# Fitting an antibody to SH2 domain-containing protein 1A

This site on SH2 domain-containing protein 1A poses a mixed chemical problem. Strands and loops place hydrophobic side chains beside arginines, a glutamate and exposed backbone groups. An antibody must cover the greasy patches while supplying partners for the polar groups it buries.

Target sequence: MEKVSVYHGNISREMGEKLLSDAGKDGSYLLRDSETMPGMYCLCVLHKNLVYTYRVHQTSTGSWTAEAAPGVTRRLFRKVQNLISAYEKPNQGIATHLQHPVERTVTKIV

Starting antibody Fv: VH: EVQLVESGGGVVQPGGSLRLSCAVSGFNFSEAAMHWVRQAPGKGLDWVSLISAGGDNIYYADSVKGRFTISRDSSKNSLYLQMNSLRTEDTALYYCAKHDWGQYSSGPRGIAIWGQGTMVTVSS VL: DIQMTQSPSSLSASVGDRVTITCRASQSVEFYLNWYQQKPGKAPKLLIYVFNRLQSGVPSRFSGSGSGTDFTLTISSLQPEDFATYYCQQAWNYPYTFGPGTKVDIK

Predicted starting complex, target first:
């Protein structure tokens, strides 16, 4: 997860929504920790000025998956980067495809 | 207020056909995945079928594949179950049900809203 | 297909008792396990989704736990309105499948 540039760690739901709103572009997205379920993540996507949130987790077999809408085929990915790349394509069962990464700011000392 | 009203149940001979309908109101039908779930008298719940919100994805229990067809018509706010080649073991109360989906929050919640059911009896 | 079992098939309990119902899946369903309550002559009511989350309007005496293949529904202090049949249901893979039910009767 530390290698994923859109992963912001344990920021709050409200902070994640603020970062997406500040970016302001439809299809802006980020990853954060789930506030309520340890070991789970939230993929957050801005669409039509609303933030849609999809839980992402690693399965017991080591694959990565996102919660899908009812009836949407659950997809398994070897790496979280593969999950992100798959949802960059249109019409993959989320509110809109992932278009504009909202990357974490890394503060350097010096 | 959300309401689901099933109809079309009745008595039919084995090998016969019935079409169940479910009239929906109180929510945006085009945005909801829908289920059929049945319960034989005195028995447990038996999941039958799901159709996705857009109608693109359809799933069936193994016991009904090839005989039952789920469909939806957003212009009529209606869900359907066409049941062909009916067997005595298909005798049950058939529920129409809505899958709850957390818009703005993660994940499907489950089969949250149920109708009262329509009774299907298959006997000779 | 994922087969679901429940234990016990029935139980008798008194108001105020702590009640525990178990559900077992034939293979891992990760966290995608729901619980339903059904009273005679009524449609089922969703209690718990994604193993431990309470549906709106469900009393806090209901709780869920577990993961993978083993899940538990707990009622911390049984109330008169809790006498019903309880079903688990996996939502990991299609076809979705229900457990056979656990009937909770008054002692």
């Amino acid at each position: 997860m530390e290698k994923v540039s859109v992963y912001h760690g344990n920021i709050s739901r409200e902070m994640g929504e603020k970062l997406l709103s500040d970016a302001g572009k439809d299809g802006s997205y980020l990853l954060r920790d789930s506030e309520t379920m340890p070991g789970m993540y939230c993929l957050c996507v801005l669409h039509k000025n609303l933030v849609y949130t999809y839980r992402v987790h690693q399965t017991s077999t080591g694959s990565w998956t996102a919660e899908a809408a009812p009836g949407v085929t659950r997809r398994l990915f070897r790496k979280v980067q593969n999950l992100i790349s798959a949802y960059e394509k249109p019409n993959q069962g989320i509110a809109t495809h992932l278009q504009h990464p909202v990357e974490r700011t890394v503060t350097k000392i010096v | 207020e959300v309401q689901l009203v099933e109809s079309g149940g009745g008595v039919v001979q084995p090998g016969g056909s019935l079409r169940l309908s479910c009239a929906v109101s109180g929510f945006n039908f085009s945005e909801a995945a829908m289920h059929w779930v049945r319960q034989a008298p005195g028995k447990g719940l038996d999941w039958v079928s799901l159709i996705s919100a857009g109608g693109d994805n359809i799933y069936y229990a193994d016991s009904v594949k090839g005989r039952f067809t789920i469909s939806r018509d957003s212009s009529k706010n209606s869900l359907y179950l066409q049941m062909n080649s009916l067997r005595t073991e298909d005798t049950a109360l058939y529920y129409c049900a809505k899958h709850d989906w957390g818009q703005y929050s993660s994940g499907p919640r489950g089969i949250a809203i149920w109708g009262q059911g329509t009774m299907v009896t298959v006997s000779s | 297909d994922i087969q679901m079992t429940q234990s016990p098939s029935s139980l008798s309990a008194s108001v105020g008792d702590r009640v525990t119902i178990t559900c077992r899946a034939s293979q891992s369903v990760e966290f995608y396990l729901n619980w339903y309550q059904q009273k005679p002559g009524k449609a089922p009511k969703l209690l718990i989704y994604v193993f431990n989350r309470l549906q709106s309007g469900v009393p806090s005496r209901f709780s869920g736990s577990g993961s993978g293949t083993d899940f538990t529904l707990t009622i911390s202090s049984l109330q008169p309105e809790d006498f019903a049949t309880y079903y688990c249901q996996q939502a990991w893979n299609y076809p979705y499948t229900f457990g056979p039910g656990t009937k909770v009767d008054i002692k």

All structures and binding changes here are predictions, not measurements. Numbering is sequential along each chain. Antibody residues are marked heavy-chain or light-chain, and unmarked residues belong to the target. Each mutant is made from, and compared with, the incumbent, the best design so far.

## CDR-H3 and the strand around Y52

Is the mutant with heavy-chain S to P at position 106 and light-chain W to E at position 92 a stronger binder?

Result: No, it is predicted to be far weaker. The proline rests on Y54 but lacks serine's hydrogen bond to R55. The glutamate keeps a backbone bond to R74 and trades tryptophan's packing there for a salt bridge. That charge pair apparently cannot offset the combined losses.

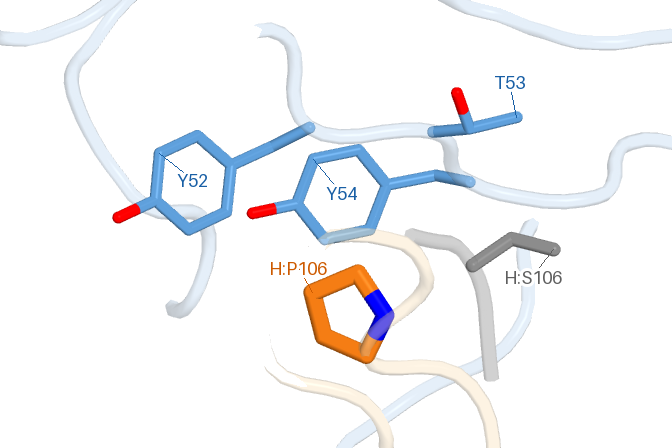
Heavy-chain S to P at position 106 near Y52, T53 and Y54, with the old binder laid onto the new pose (old side chain gray, new orange, target blue). Dashes in these pictures mark polar contacts in a single prediction; a bond that most other predictions lack is treated as absent in the text.

Would heavy-chain Y to P at position 104 and light-chain A to E at position 91 tighten or loosen the grip?

Result: Tighten it, in the prediction, so both edits carry forward. Proline gives up L50, stays against Y52 and gains a backbone-to-backbone hydrogen bond with T53, which may anchor CDR-H3 to the strand. Glutamate retains alanine's backbone bond to R74. Elsewhere, light-chain W92 reaches T59, while heavy-chain G107 loses its bond to E67.

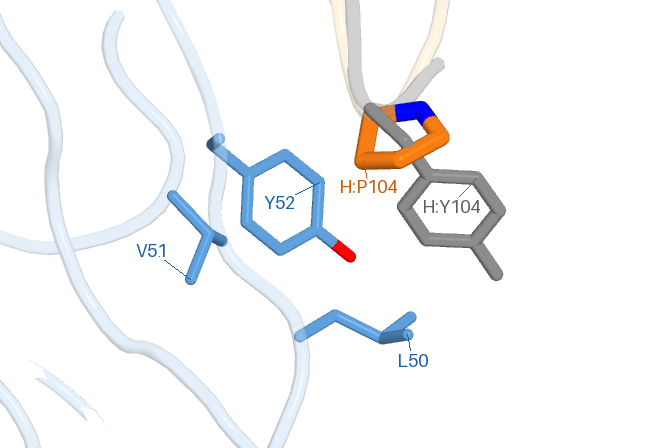
Heavy-chain Y to P at position 104, with L50, V51 and Y52.

Would the mutant with heavy-chain P to V at position 104, light-chain Y to I at position 32 and light-chain R to Y at position 53 bind less well?

Result: Yes, far less well, as modelled. Valine keeps Y52 but loses the T53 bond. Isoleucine cannot hydrogen-bond to H57 and only grazes E67 and R74, where the old ring packed. The new tyrosine preserves arginine's contacts with T36 and M37 and removes a positive charge near R55, so the other edits are likelier culprits.

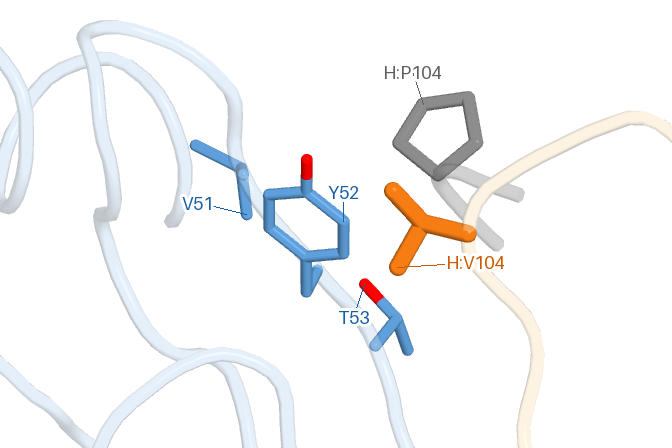
Heavy-chain P to V at position 104, with V51, Y52 and T53.

Is binding impaired by heavy-chain Y to E at position 59, heavy-chain P to L at position 104 and light-chain F to M at position 31?

Result: No, predicted binding is roughly preserved, and the incumbent stays. Glutamate gives up tyrosine's hydrogen bonds to G71 and T73. Leucine, however, adds L50 while keeping Y52 and the T53 bond, and methionine adds M37 to the existing M40 contact. Extra hydrophobic packing may balance the lost bonds.

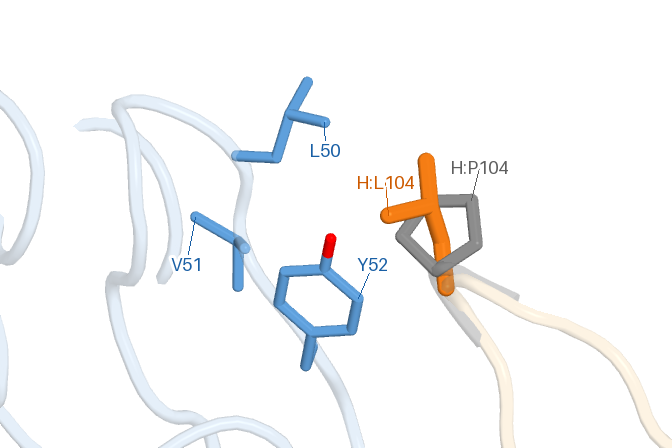
Heavy-chain P to L at position 104, with L50, V51 and Y52.

## The loop from E67 to R74

Might heavy-chain S to W at position 52, W to F at position 101 and S to L at position 106 be expected to weaken binding?

Result: Yes, much poorer binding is expected. In the incumbent, these residues respectively touch G71, cover Y54 and A68 through P70, and bond to the T53 backbone. The mutant cannot be placed reliably on the target, so no new contacts explain the drop.

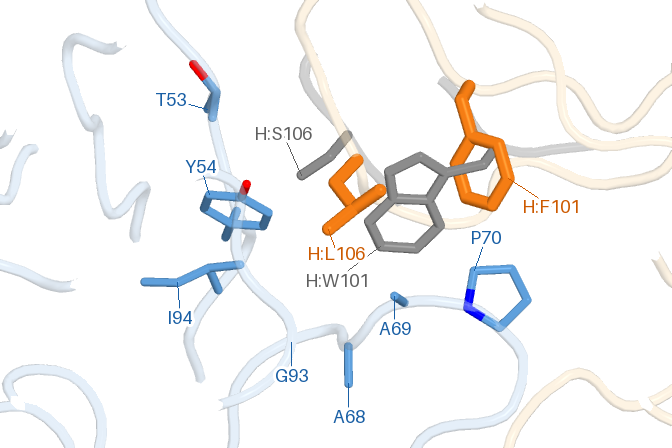
Heavy-chain W to F at position 101 and S to L at position 106, with T53, Y54 and A68 through P70.

Which better describes the mutant with heavy-chain Y to R at position 59, light-chain Y to R at position 32 and light-chain W to Y at position 92: stronger or weaker?

Result: A weaker binder, by prediction. The heavy-chain arginine reproduces tyrosine's contacts with G71 and T73. The light-chain arginine keeps E67 but loses H57 and R74. The new tyrosine adds a hydrogen bond to R74 yet leaves T59 and L76 uncovered, suggesting that broad aromatic packing matters here.

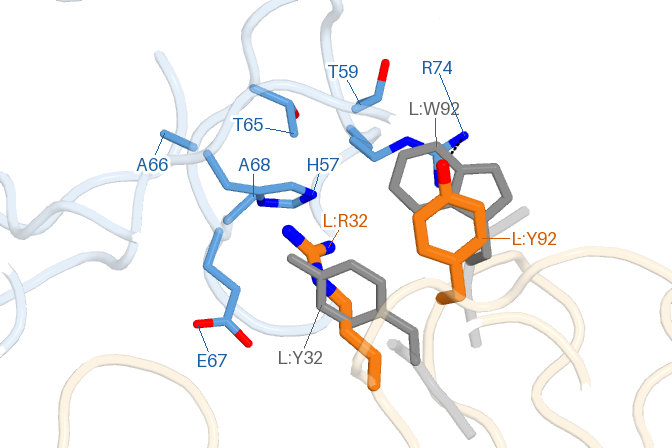
Light-chain Y to R at position 32 and W to Y at position 92, with H57, T59, E67 and R74.

## CDR-H3 beside T53 and R55

Is the mutant with heavy-chain S to Q at position 106 and light-chain F to A at position 51 a stronger binder?

Result: No, it is predicted to bind about as well, and the incumbent stays. Glutamine keeps the T53 backbone bond and lies along Y52, T53 and Y54, but heavy-chain P104 loses Y52, perhaps cancelling the gain. Alanine gives up only a faint touch on M37.

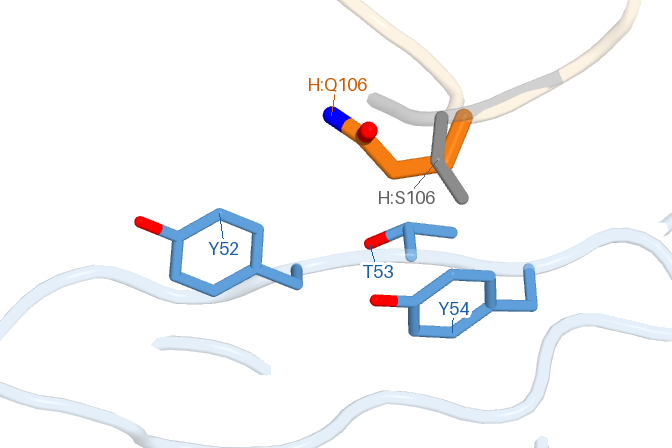
Heavy-chain S to Q at position 106, with Y52, T53 and Y54.

Would heavy-chain S to D at position 106, light-chain S to T at position 28 and light-chain Y to G at position 94 tighten or loosen the grip?

Result: Loosen it, according to the model. Aspartate loses the T53 bond and, despite its opposite charge, only brushes R55. Threonine drops a marginal S60 contact, and glycine removes tyrosine's bond to the G71 backbone. Bonds to T36 and R74 also disappear, so the cost may be spread widely.

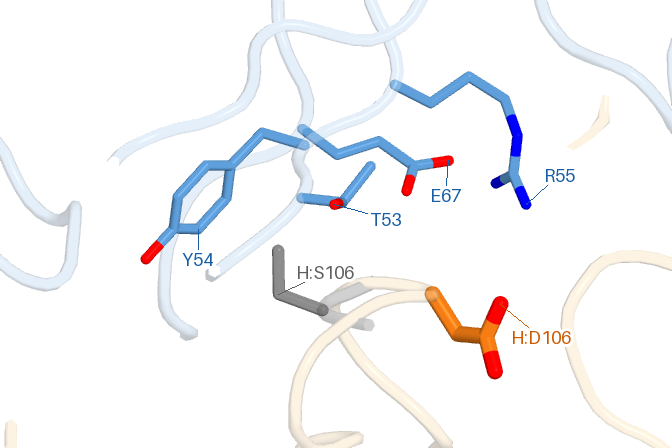
Heavy-chain S to D at position 106, with T53, Y54, R55 and E67.

Would the mutant with heavy-chain S to Q at position 106, heavy-chain P to S at position 108 and light-chain F to A at position 51 bind less well?

Result: No, it is predicted to bind better, and all three edits carry forward. The glutamine and alanine behave as before, when they made little difference, which credits the serine in this setting. Proline packed on E67, whereas serine's backbone hydrogen-bonds to both R55 and E67. Restoring the amide hydrogen that proline lacks probably helps.

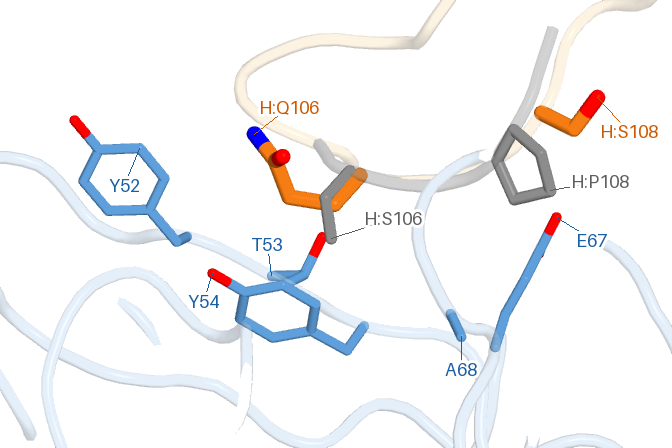
Heavy-chain S to Q at position 106 and P to S at position 108, with Y52, T53, Y54 and E67.

Is binding impaired by heavy-chain Q to F at position 106, heavy-chain G to H at position 107 and light-chain F to W at position 31?

Result: Yes, predicted binding is impaired. Phenylalanine retains Y52, Y54 and the T53 bond, losing only packing on T53. Histidine packs on R55, which glycine hardly reached, and tryptophan keeps M37, M40 and H57. These contacts do not readily explain the decline.

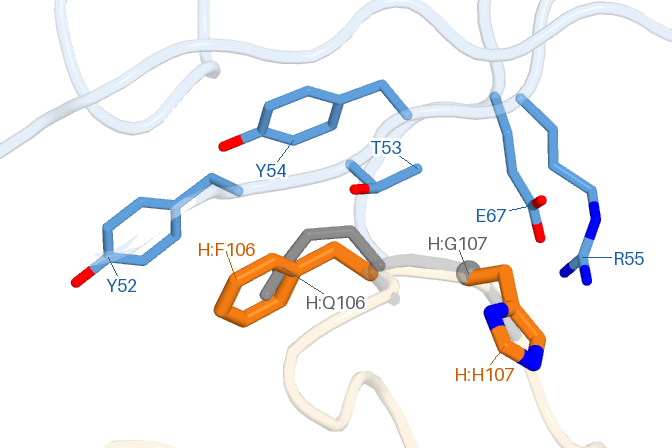
Heavy-chain Q to F at position 106 and G to H at position 107, with Y52 through R55 and E67.

Might heavy-chain G to N at position 54, heavy-chain P to Y at position 104 and light-chain R to T at position 53 be expected to weaken binding?

Result: No, this mutant should bind better, and it becomes the incumbent. The restored tyrosine covers L50 and Y52 while keeping the T53 bond it originally lacked. Threonine makes no lasting contact but removes a positive charge near R55, and light-chain N52 gains a bond to the T36 backbone. Asparagine, like glycine, stays off the target. Packing and reduced repulsion may both contribute.

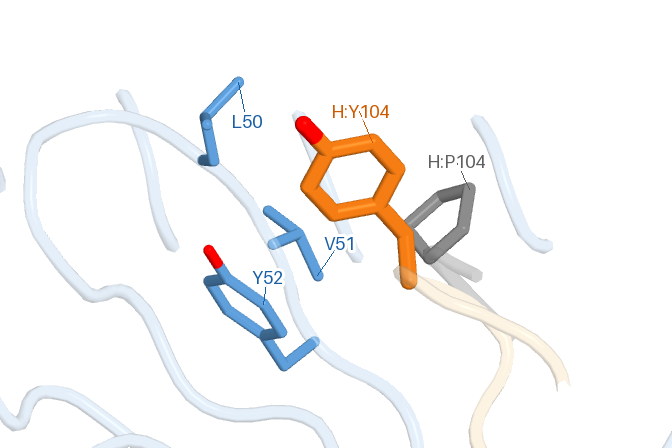
Heavy-chain P to Y at position 104, with L50, V51 and Y52.

## The surfaces around P70 and H57

Which better describes the mutant with heavy-chain Y to W at position 59, W to F at position 101 and Y to Q at position 104: stronger or weaker?

Result: A weaker binder is predicted. The new tryptophan keeps the G71 contacts, and glutamine keeps L50, Y52 and the T53 bond. Phenylalanine covers A68 through P70 but misses E67. A smaller ring there, or a polar side chain against L50, could account for the loss.

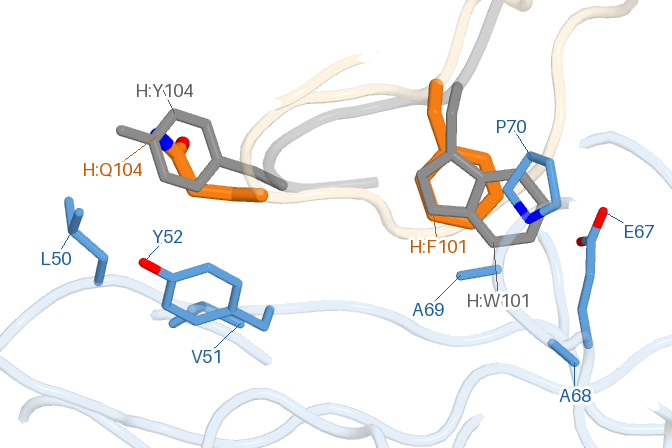
Heavy-chain Y to Q at position 104 and W to F at position 101, with L50, Y52 and E67 through P70.

Is the mutant with heavy-chain Q to Y at position 106, light-chain E to N at position 30 and light-chain N to Y at position 52 a stronger binder?

Result: No, it is computed to be much weaker. The heavy-chain tyrosine matches glutamine's contacts with T53 and Y54. Asparagine, shorter than glutamate, keeps H57 and the S60 backbone bond but loses packing on T59 and S60 and the S60 side-chain bond. The light-chain tyrosine keeps M37 but trades the T36 bond for packing on P38. The lost hydrogen bonds plausibly matter.

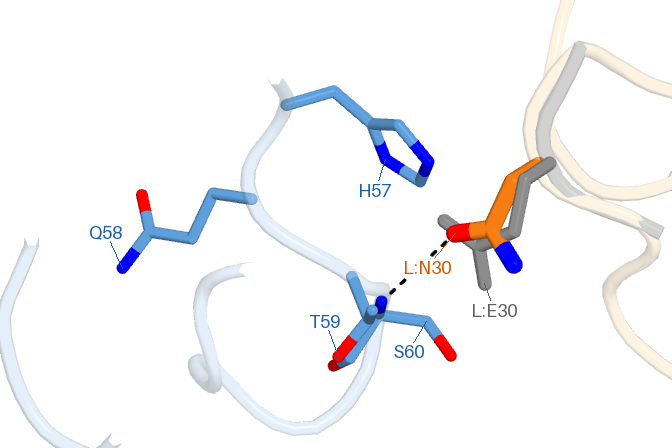
Light-chain E to N at position 30, with H57, Q58, T59 and S60.

Would heavy-chain W to L at position 101, heavy-chain G to R at position 107 and light-chain Y to H at position 32 tighten or loosen the grip?

Result: Loosen it greatly, in the prediction. Leucine reaches only P70, where tryptophan spanned E67 through P70. Histidine loses tyrosine's bond to H57 and scarcely meets H57 or E67. Arginine packs on T53 and R55, bringing like charges together, and heavy-chain Q106 loses its T53 bond. Any of these could hurt.

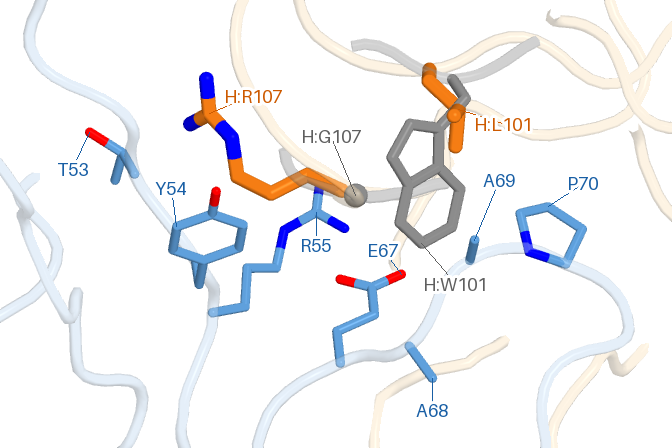
Heavy-chain W to L at position 101 and G to R at position 107, with T53, R55 and E67 through P70.

Would the mutant with heavy-chain N to H at position 57, heavy-chain Y to S at position 59 and light-chain N to Y at position 93 bind less well?

Result: Yes, it is predicted to bind far less well. Histidine adds V72 to asparagine's G71 contact. Serine loses tyrosine's packing and bond at G71, and the new tyrosine drops a faint R74 contact. Similar G71 losses were tolerated with the earlier glutamate, so they may not be the whole explanation.

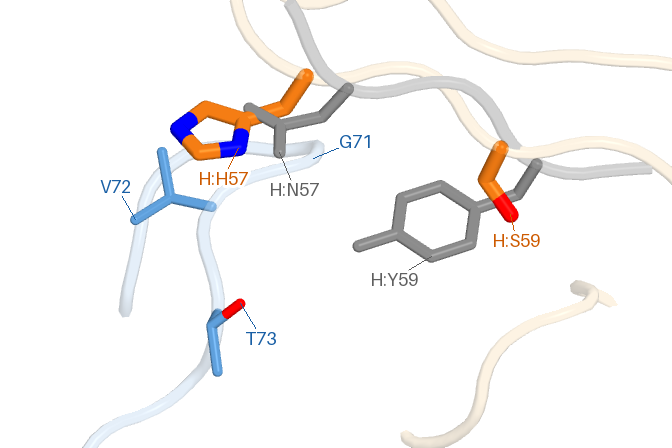
Heavy-chain N to H at position 57 and Y to S at position 59, with G71, V72 and T73.

Is binding impaired by heavy-chain L to S at position 50 and W to M at position 101?

Result: Yes, severely, as modelled. Serine abandons leucine's contact with P70, and methionine keeps A69 and P70 but loses E67 and A68. The backbone bonds from heavy-chain Q106 and S108 also vanish, suggesting that this hydrophobic cluster helps hold CDR-H3 in place.

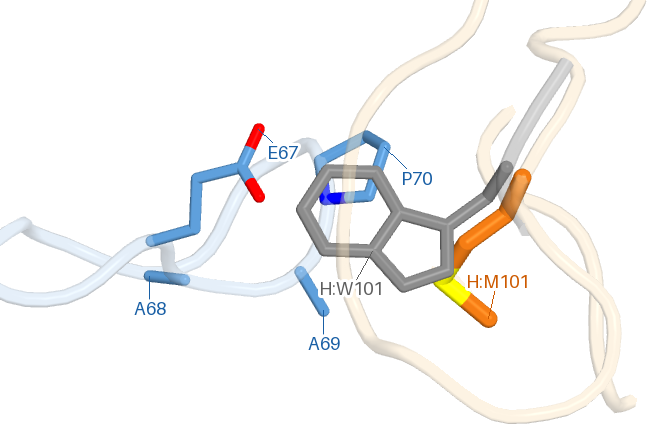
Heavy-chain W to M at position 101, with E67, A68, A69 and P70.

## What this target wants

The best design overall, predicted to bind far better than the start and with a confidently modelled interface, is: VH: EVQLVESGGGVVQPGGSLRLSCAVSGFNFSEAAMHWVRQAPGKGLDWVSLISANGDNIYYADSVKGRFTISRDSSKNSLYLQMNSLRTEDTALYYCAKHDWGQYSQGSRGIAIWGQGTMVTVSS VL: DIQMTQSPSSLSASVGDRVTITCRASQSVEFYLNWYQQKPGKAPKLLIYVANTLQSGVPSRFSGSGSGTDFTLTISSLQPEDFATYYCQQEWNYPYTFGPGTKVDIK

It carries heavy-chain N54, Q106 and S108 and light-chain A51, T53 and E91, with heavy-chain Y104 restored.

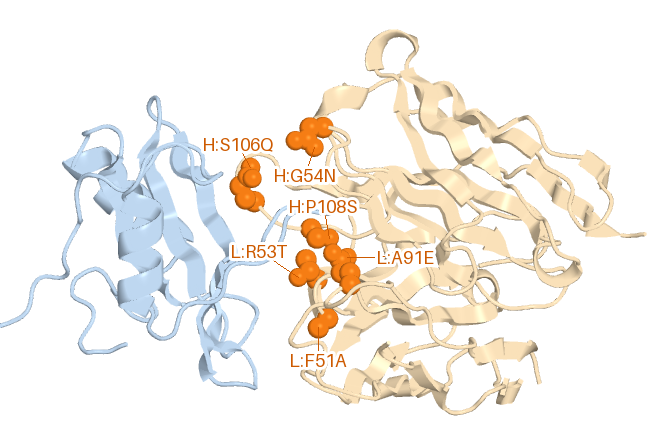
The final complex, target pale blue and binder pale orange, with side chains that differ from the start as orange spheres.

The predictions favor a large aromatic, heavy-chain W101, across E67 through P70, with heavy-chain A33, L50 and H99 surrounding P70. Along the strand, they favor heavy-chain Y104 covering L50 and Y52, heavy-chain Y104 and Q106 pairing with the T53 backbone, and serine over proline at heavy-chain position 108, bonding to R55 and E67.

They also favor light-chain Y32 against H57 and E67, light-chain W92 across T59 and R74, and hydrophobic packing by light-chain F31 on M37 and M40. Hydrogen bonds complete the rim: light-chain E30 to S60, light-chain N52 to T36, and heavy-chain Y59 and light-chain Y94 to G71.

The predictions discourage shrinking the tryptophans, replacing light-chain Y32, enlarging heavy-chain G107, putting aromatic rings at heavy-chain position 106 or placing positive charge near R55. These edits were tried in combination, so the warnings reflect patterns, not isolated effects.